The target is a DinB family protein from Cytophagia, which may be one domain of a longer chain: MTQPELVIFLQQKCNGVSETLLHVSETMFWHKPTPEAWSIAENVQHLVQSALPVVRLLNAQRQVLLERFGKTTAPSRSYEEVVLAYKTVLATGVKASGNFLPQIAEEADQKSLNNTFEQTNAALVESTSKWSEAELNEYIIPHPVLGSLTVREMLYFTAYHNQHHHEKIMFLSKLQF
The starting binder is a minibinder of 63 residues: MTIEEMLEFIRKNAKNGEEPMEYSLKFYAEYLKGNSEKYLEFLAKVFKEFFGLEPDYYLPFLN

The two are predicted to dock like this:
């Protein structure tokens, strides 16, 4: 996927979530199907919490990234290869306790969470557009289960992660309770 | 295997962006499956020592 295609791809994945959220009632937004399952609100907050570190790194100075994480000459994997690698690790059953849960402020409401999601994704897309083809393949950032990813590969993960939680949001939005 | 032994293996063999670090993260994720507490302690120590990153950076990527 070229850099311009990646920018469009990220935008499409984020817009898909936002479009679904336009049709979600307040009751549906907060409903948890079981105590252990996430609500739509929790899926939205989780996507915000996963995107913010990526936005911060994309806006860091290139020299800071180089000094902390280095560069690679290895070619970036494809979107499909990154998705397969992530799914394969998740299938091992690795789980985080407590700290993994979305952190929703007590005063948060649907409008504020949706606005934060849209602002975070606008920042993600804008920040990605400032990266060149060469930079996307050469700079690396660490992922806890996939190892050091090129910036291109981390953006593939971010796009898939939006799709994955979008599917959960769509499923939840169709429940009758 | 202790977390210090895991860290020592990584110190000896890995650098940022090199295959030994990626191998170690994947290997120890599999080795520590079913022990979330020890896995999270391992990640906290690895990320702090080798990347200077705290758990709020990487925890959202685990789900």
């Amino acid at each position: 996927m070229t850099q311009p295609e990646l920018v469009i791809f990220l935008q499409q994945k984020c817009n898909g979530v936002s479009e679904t959220l336009l049709h979600v009632s307040e009751t549906m937004f907060w409903h948890k199907p079981t105590p252990e399952a996430w609500s739509i609100a929790e899926n939205v907050q989780h996507l915000v919490q996963s995107a913010l570190p990526v936005v911060r790194l994309l806006n860091a100075q290139r020299q800071v990234l180089l000094e902390r994480f280095g560069k690679t000459t290895a070619p970036s994997r494809s979107y499909e290869e990154v998705v397969l690698a992530y799914k394969t690790v998740l299938a091992t059953g690795v789980k985080a306790s407590g700290n993994f849960l979305p952190q929703i402020a007590e005063e948060a409401d649907q409008k504020s969470l949706n606005n934060t999601f849209e602002q975070t994704n606008a920042a993600l897309v804008e920040s990605t557009s400032k990266w060149s083809e060469a930079e996307l393949n050469e700079y690396i950032i660490p992922h806890p289960v996939l190892g050091s990813l090129t910036v291109r590969e981390m953006l593939y993960f971010t796009a898939y992660h939006n799709q994955h939680h979008h599917e959960k949001i769509m499923f939840l939005s169709k429940l009758q309770f | 295997m202790t977390i210090e032994e895991m860290l020592e293996f990584i110190r000896k063999n890995a650098k940022n962006g090199e295959e030994p670090m990626e191998y170690s993260l994947k290997f120890y994720a599999e080795y520590l499956k079913g022990n979330s507490e020890k896995y999270l302690e391992f990640l906290a120590k690895v990320f702090k020592e080798f990347f200077g990153l705290e758990p709020d950076y990487y925890l959202p990527f685990l789900n």

The target's site is a largely nonpolar surface built from helices, strands and loops. Phe69, Pro142, Pro144 and Phe157 lie along it, with Val94 and Phe100 on a neighbouring loop and Thr72, Thr92, Arg68 and His143 adding polar character. The binder covers it with three helical stretches. In helix 3, Leu43, Phe47 and Phe51 face the target's prolines and Phe69; in helix 4, Tyr57, Tyr58, Phe61 and Leu62 continue that surface; helix 2 lies nearer the target's Arg77. Both the structures and the verdicts below come from computation, and no experiment stands behind them. Each trial changes the parent, meaning the best design so far.

Trial 1 makes the mutation F61L. In the parent, the binder's Phe61, in helix 4, packs against the target's Ser50, Val54, His143, Pro144, Met154 and Phe157. In terms of binding the target, F61L is predicted to make the binder superior to the parent, and it is carried forward. Leu61 keeps Ser50, His143, Pro144 and Phe157, and its backbone now hydrogen-bonds to His143. A smaller nonpolar side chain probably fits this crowded spot more easily.

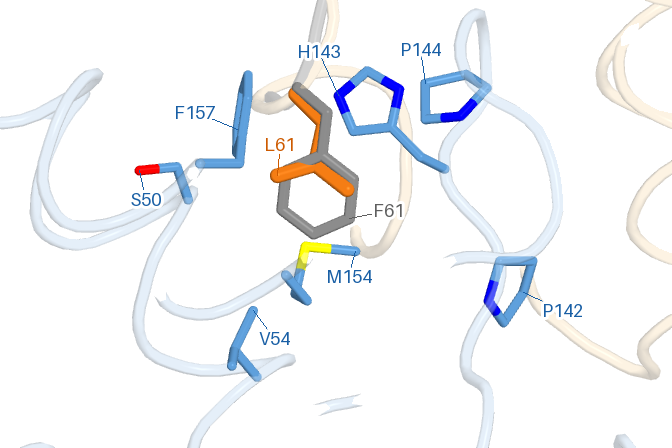
F61L beside the target's Ser50, His143, Pro144 and Phe157, with the old side chain in gray, the new one in orange and the target's residues in blue. Here and below, any dashes link polar atoms that lie close in one sampled model; the text goes by what most predictions agree on, which may be fewer bonds.

Trial 2 joins L43R and Y58K. The binder's Leu43, in helix 3, only grazes the target's Pro144, while Tyr58, in helix 4, packs on that same proline. Binding to the target is what is examined, and the predicted result is a large loss relative to the parent, which stays. The model finds no placement of this variant it can trust, so there are no new contacts to read. Two positive charges arriving beside a nonpolar proline are a plausible cause, though the pair cannot be separated.

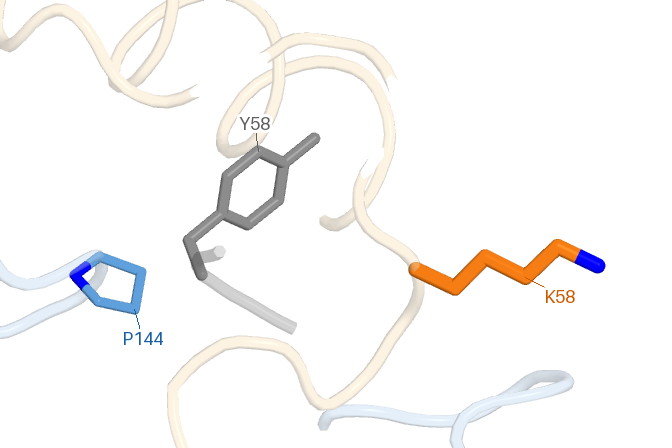
Y58K laid onto the earlier design's pose, near the target's Pro144.

Trial 3 makes the mutation K33I. The binder's Lys33, in a loop, has a side-chain hydrogen bond to the backbone of the target's Thr92 and packs on Gly93. Binder with K33I: predicted to be a comparable hit to the parent, which is retained. Ile33 hardly meets Thr92. Elsewhere, the binder's Met21 gains Pro144 and Gly147 and Tyr28 gains Val94, while Glu22, Leu25 and Lys26 each lose a contact. These gains and losses may roughly cancel.

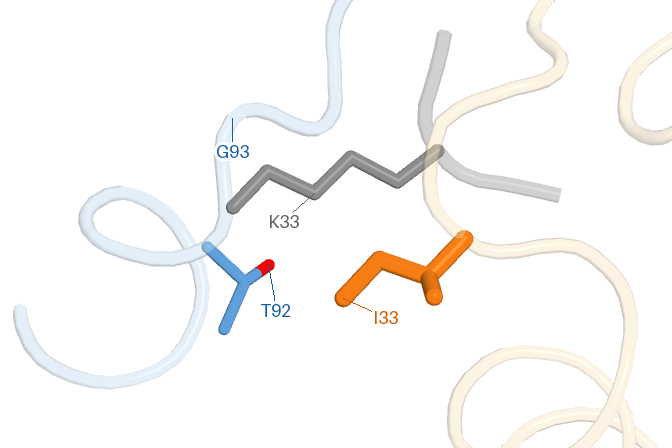
K33I beside the target's Thr92 and Gly93.

Trial 4 joins E18Q and Y58W. The binder's Glu18, at the start of helix 2, has no steady contact with the target; Tyr58 packs on the target's Pro144. The sequence containing both mutations is predicted to bind the target much more tightly, and both are carried forward. Gln18 hydrogen-bonds to Thr72 and packs on Ser148, Trp58 stays on Pro144, and Met21 gains Pro142, Pro144 and Gly147. A neutral amide probably suits this polar edge, and a broad aromatic ring suits the proline, but the trial does not show which mutation matters more.

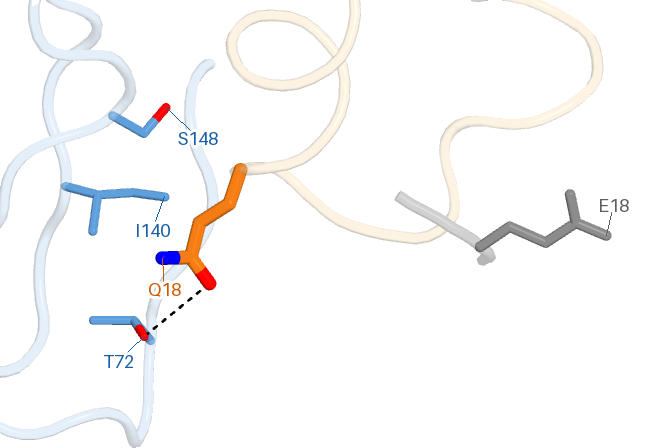
E18Q near the target's Thr72, Ile140 and Ser148, with the old binder laid onto the new pose.

Trial 5 joins G17L and Q18L. The binder's Gly17, in a loop, lightly touches the target's Phe69, Ile140 and Ser148; Gln18 holds the contacts with Thr72 and Ser148 just described. With the parent as the baseline, the pair is predicted to lower affinity for the target severely, and the parent stays. Leu17 packs on Phe69 and Leu18 on Ile140 and Ser148, so nonpolar contact actually grows. Leucine cannot replace the side-chain hydrogen bond to Thr72, which may be part of the cost, but the contacts do not account for so large a drop.

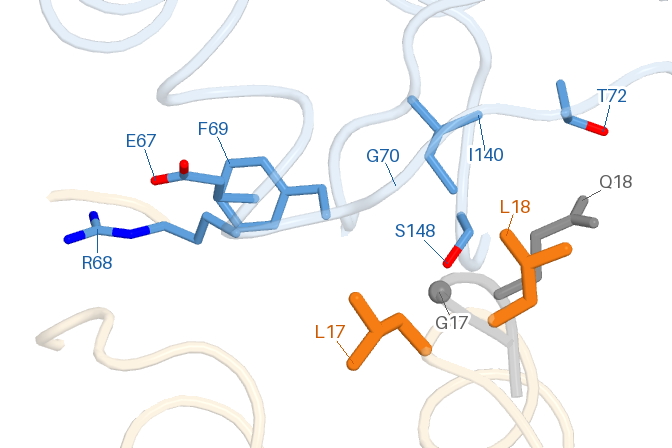
G17L and Q18L among the target's Phe69, Thr72, Ile140 and Ser148.

Trial 6 joins Y28F and L61W. The binder's Tyr28, in helix 2, just brushes the target's Val94, and Leu61 packs on His143 and Pro144. Regarding the target, this variant is predicted to be a worse binder than the parent, which stays. Phe28 has no steady contact. Trp61 reaches Ser50, Val54, Ile141, His143, Met154 and Phe157, yet Met21 loses Pro142 and Pro144, and Gln18 loses its packing on Ser148. The bulky ring may gain its own contacts at the expense of others, though Y28F could also contribute.

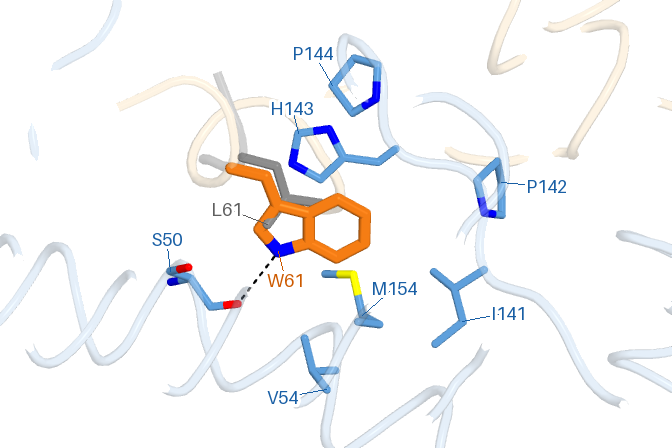
L61W among the target's Ser50, Val54, His143 and Met154.

Trial 7 joins D56M and L61E, both in helix 4. The binder's Asp56 forms a salt bridge with the target's Arg56, and Leu61 packs on His143 and Pro144. In terms of binding the target, the pair is predicted to leave the binder far inferior to the parent, which stays. No dependable pose emerges. Methionine cannot keep a salt bridge, and glutamate puts a charge where a nonpolar side chain sat; either could be responsible.

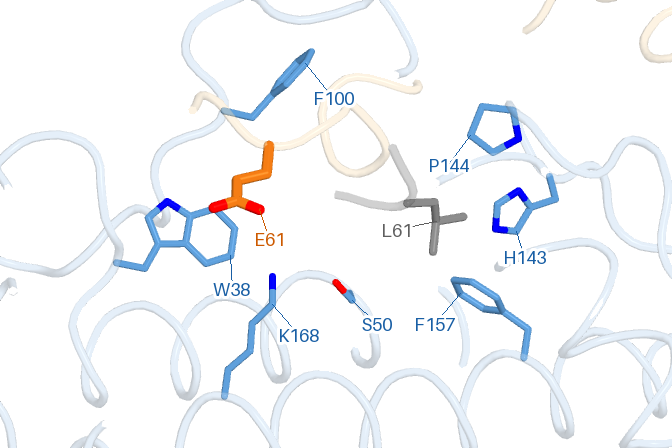
L61E laid onto the earlier design's pose, near the target's His143, Pro144 and Phe157.

Trial 8 joins L59F and L61F. The binder's Leu59, in helix 4, packs on the target's Phe100, and Leu61 on His143 and Pro144. Binding to the target is again the question, and the predicted result is a loss relative to the parent, which is kept. Phe59 stays on Phe100, and Phe61 spreads over Ser50, Val54, His143, Pro144, Met154 and Phe157. More contact does not bring a better prediction here; two larger side chains may be harder to accommodate together.

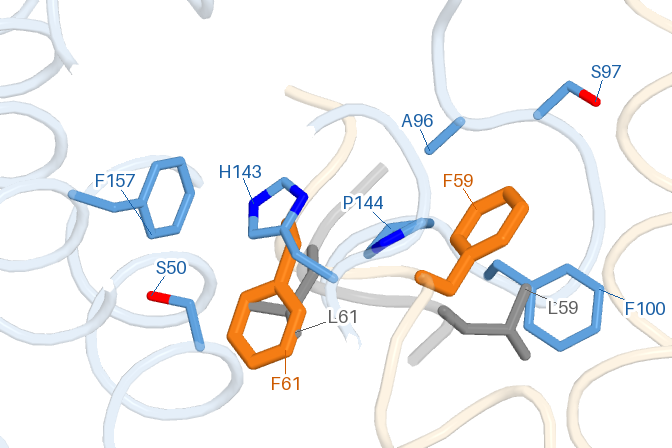
L59F and L61F near the target's Phe100, His143, Pro144 and Phe157.

Trial 9 makes the mutation L25V. The binder's Leu25, in helix 2, packs on the target's Val145. Binder with L25V: predicted to be a stronger hit than the parent, and the mutation is carried forward. Val25 keeps Val145, while Met21 gains His143 and Leu43 gains Pro144. The slimmer side chain may let its neighbours settle closer.

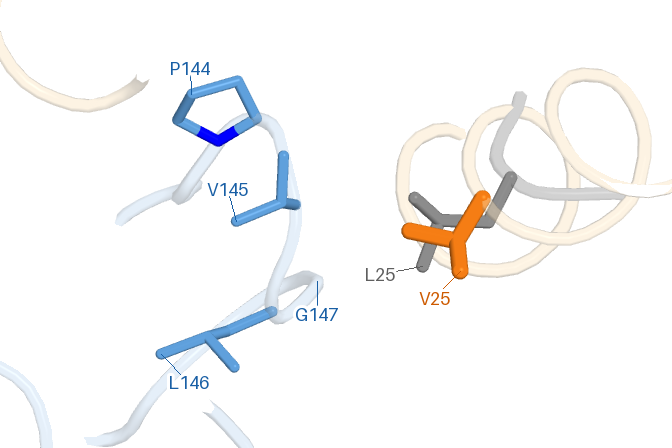
L25V near the target's Pro144, Val145, Leu146 and Gly147.

Trial 10 makes the mutation L53R. The binder's Leu53, in the loop before helix 4, packs on the target's Phe69 and Pro142. The sequence containing L53R is predicted to bind the target far more loosely, and the parent stays. The model cannot place this variant with confidence. A long, charged side chain is probably a poor substitute for leucine between a phenylalanine and a proline.

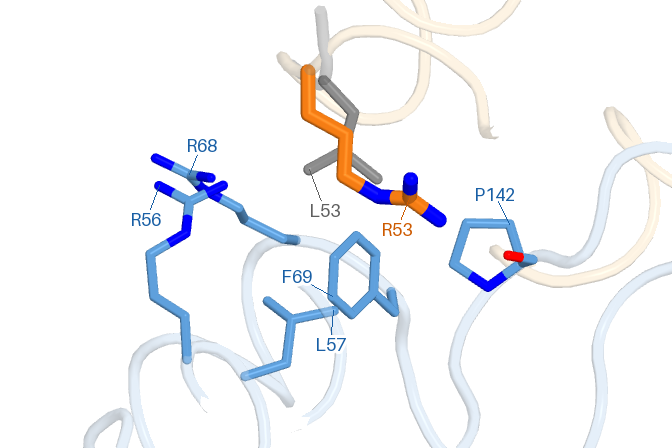
L53R laid onto the earlier design's pose, near the target's Arg68, Phe69 and Pro142.

Trial 11 joins F51V and L62F. The binder's Phe51, at the end of helix 3, packs on the target's Phe69 and Pro142; Leu62, near the end of the chain, packs on Ala96 and Pro144. With the parent as the baseline, the pair is predicted to lower affinity for the target greatly, so the parent stays. Again no reliable pose results. Valine gives up the aromatic ring facing Phe69, a likely cost, but L62F may be as much to blame.

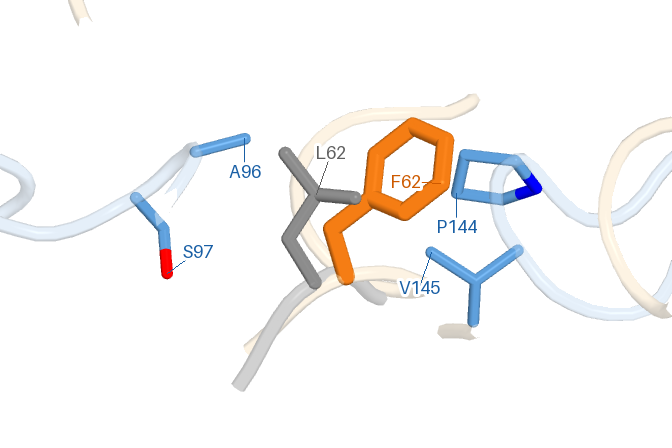
L62F laid onto the earlier design's pose, near the target's Ala96, Pro144 and Val145.

Trial 12 joins F51Y and L53F. Both parent residues, Phe51 and Leu53, pack on the target's Phe69 and Pro142. Regarding the target, this variant is predicted to be a far worse binder than the parent, which stays. Tyr51 keeps both contacts, but Phe53 keeps only Phe69, and the binder's Tyr57 loses its packing and hydrogen bond at Pro142. The larger ring at 53 may disturb that neighbour, though F51Y cannot be excluded.

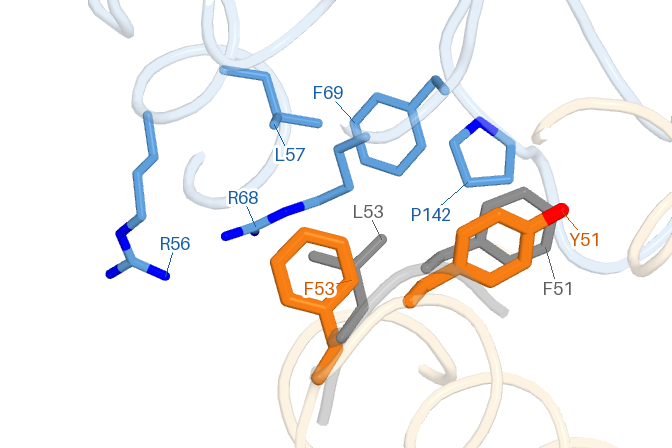
F51Y and L53F near the target's Phe69 and Pro142.

Trial 13 makes the mutation L53Y, again replacing the leucine on the target's Phe69 and Pro142. In terms of binding the target, L53Y is predicted to make the binder far inferior to the parent, which stays. The model settles on no credible pose. Tyrosine is larger than leucine and adds a polar group, and its size alone may be too much for this place.

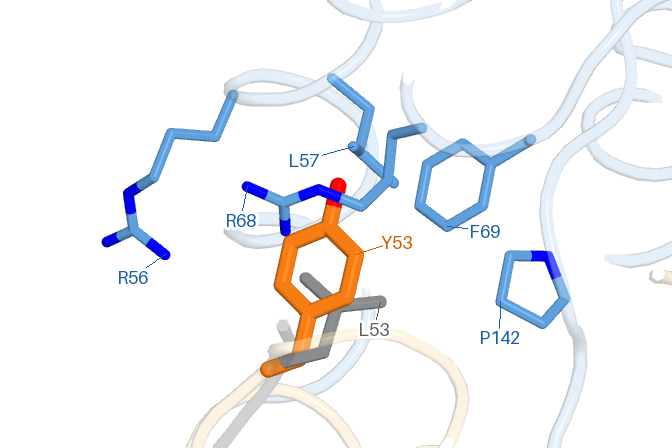
L53Y near the target's Arg68, Phe69 and Pro142.

Trial 14 joins Y39V and D56S. The binder's Tyr39, in helix 3, lightly touches the target's Pro144 and Val145; Asp56 lightly touches Gln49 and Pro53. For binding to the target, the predicted result is a heavy loss relative to the parent, which remains. Val39 meets only Val94, and weakly, while Ser56 barely reaches Pro53. Tyr28 loses Val94, though the backbone of Pro60 gains a hydrogen bond to His46. These small shifts do not explain the size of the fall.

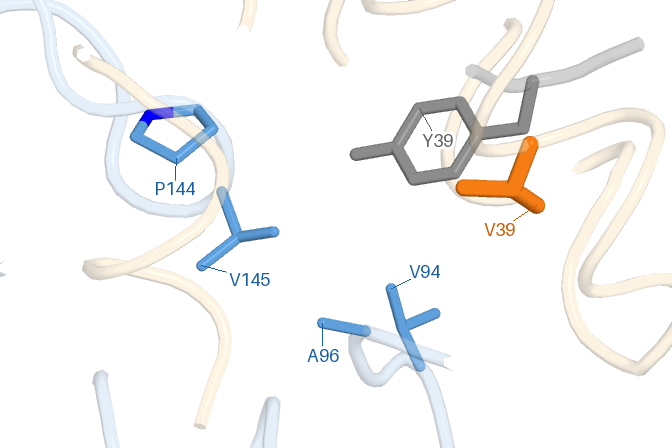
Y39V near the target's Val94, Pro144 and Val145.

Trial 15 joins L43R and Y57Q. The binder's Leu43 packs on the target's Pro144. Tyr57, in helix 4, packs on Pro53, Leu57 and Pro142, and its side chain hydrogen-bonds to the backbone of Pro142. Binder with L43R and Y57Q: predicted to be a much weaker hit than the parent, which stays. No firm pose is found. A charge at 43 and the loss of an aromatic ring at 57 are both plausible causes.

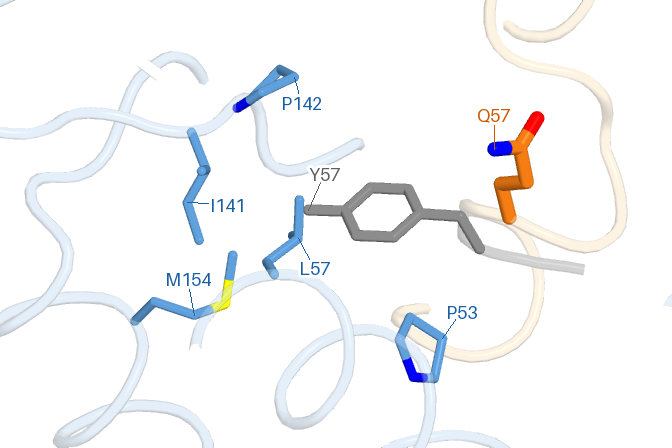
Y57Q near the target's Pro53, Leu57 and Pro142.

Trial 16 joins S36N and L59A. The binder's Ser36, at the start of helix 3, lightly touches the target's Lys95 and Ala96; Leu59 packs on Phe100. The sequence containing both mutations is predicted to bind the target more tightly, and both are carried forward. The Asn36 side chain hydrogen-bonds to the backbone of Lys95, and Ala59 still rests on Phe100. Tyr28 gains Thr92 but loses Val94, and Met21 and Val25 each lose a contact. The new polar contact may help, but the two mutations are not separated.

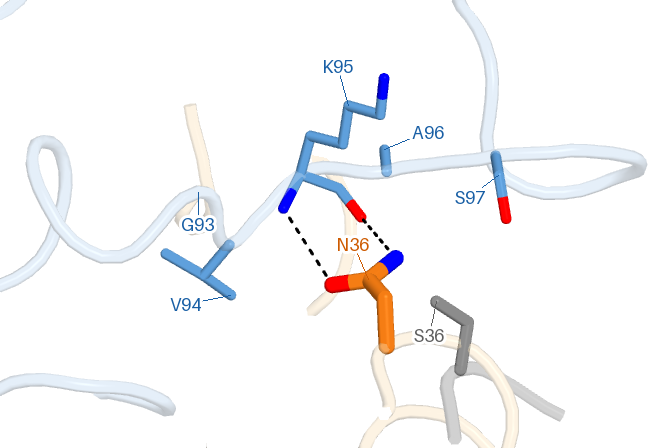
S36N near the target's Val94, Lys95 and Ala96.

Trial 17 joins V25Y and G52Y. The binder's Val25 lightly touches the target's Val145, Leu146 and Gly147; Gly52, in the loop after helix 3, hydrogen-bonds to Arg68 through its backbone. With the parent as the baseline, the pair is predicted to lower affinity for the target drastically, and the parent stays. Tyr25 has no steady contact, and Tyr52 packs on Arg68 but loses the backbone hydrogen bond. Bulk at either position may be the problem.

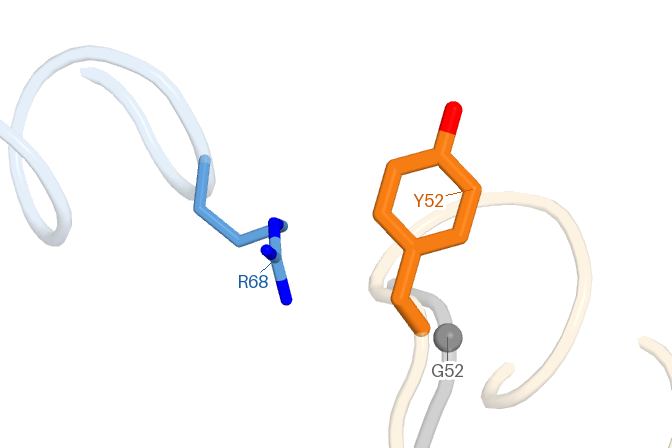
G52Y beside the target's Arg68.

Trial 18 makes the mutation L43V, at the leucine that packs on the target's Pro144. Regarding the target, L43V is predicted to be about as good a binder as the parent, which is retained. Val43 still packs on Pro144, and Met21, Val25 and Tyr28 each gain a contact. A slightly smaller nonpolar side chain apparently does the same job.

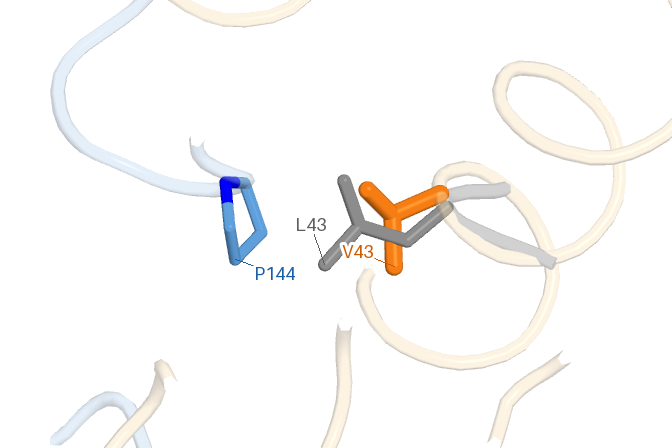
L43V beside the target's Pro144.

Trial 19 makes the mutation L43K at the same position. In terms of binding the target, L43K is predicted to make the binder far inferior to the parent, which stays. Lys43 packs on Pro144 and its side chain hydrogen-bonds to that residue's backbone, but Tyr39 loses Val145, Gly52 loses its backbone bond to Arg68 and Tyr57 loses its packing on Pro142. A positive charge in this nonpolar patch is the likely difficulty.

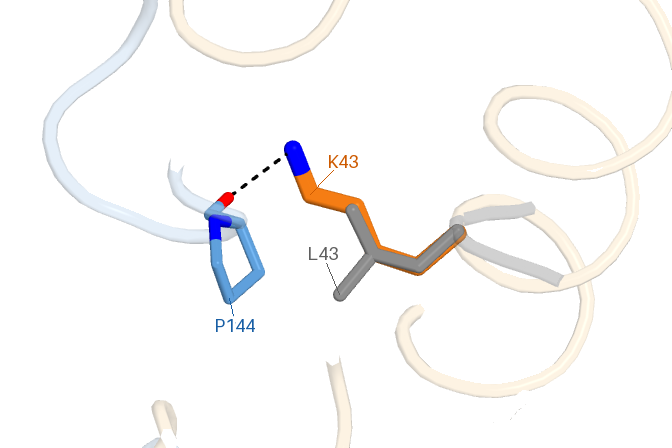
L43K beside the target's Pro144.

The best design overall is therefore the product of trial 16. It carries E18Q, L25V, S36N, Y58W, L59A and F61L, and is predicted to be far better than the starting binder: MTIEEMLEFIRKNAKNGQEPMEYSVKFYAEYLKGNNEKYLEFLAKVFKEFFGLEPDYWAPLLN

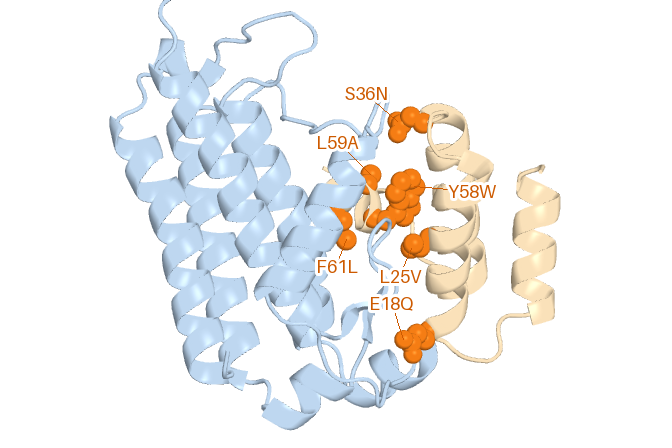
The whole final complex, with the target in pale blue, the binder in pale orange and the side chains that differ from the start as orange spheres.

What this target wants, as far as the predictions go, is a compact nonpolar core with polar contacts at its edges. At 43, facing Pro144, they favor leucine or valine; lysine fails alone, and arginine fails in both pairs that contain it. At 53, against Phe69, they favor leucine: arginine and tyrosine each fail alone, and phenylalanine fails alongside F51Y. At 61, near His143, Pro144 and Phe157, leucine beats phenylalanine in a direct comparison, while tryptophan, glutamate and a return to phenylalanine all do worse in pairs. Extra contacts from a bigger side chain are thus no guarantee of a better prediction.

Other lessons are less certain. Phe51 and Tyr57, which cover Phe69 and Pro142, appear best kept aromatic, and Tyr39, Asp56 and Gly52 best left alone, but every change there was tested in company. Valine at 25 is supported on its own. Glutamine at 18 near Thr72, tryptophan at 58 on Pro144, asparagine at 36 by Lys95 and alanine at 59 on Phe100 are favored only as members of successful pairs. Position 33 seems tolerant. Above all, the predictions favor avoiding charge in the proline-rich centre and bulk where a small side chain already fits.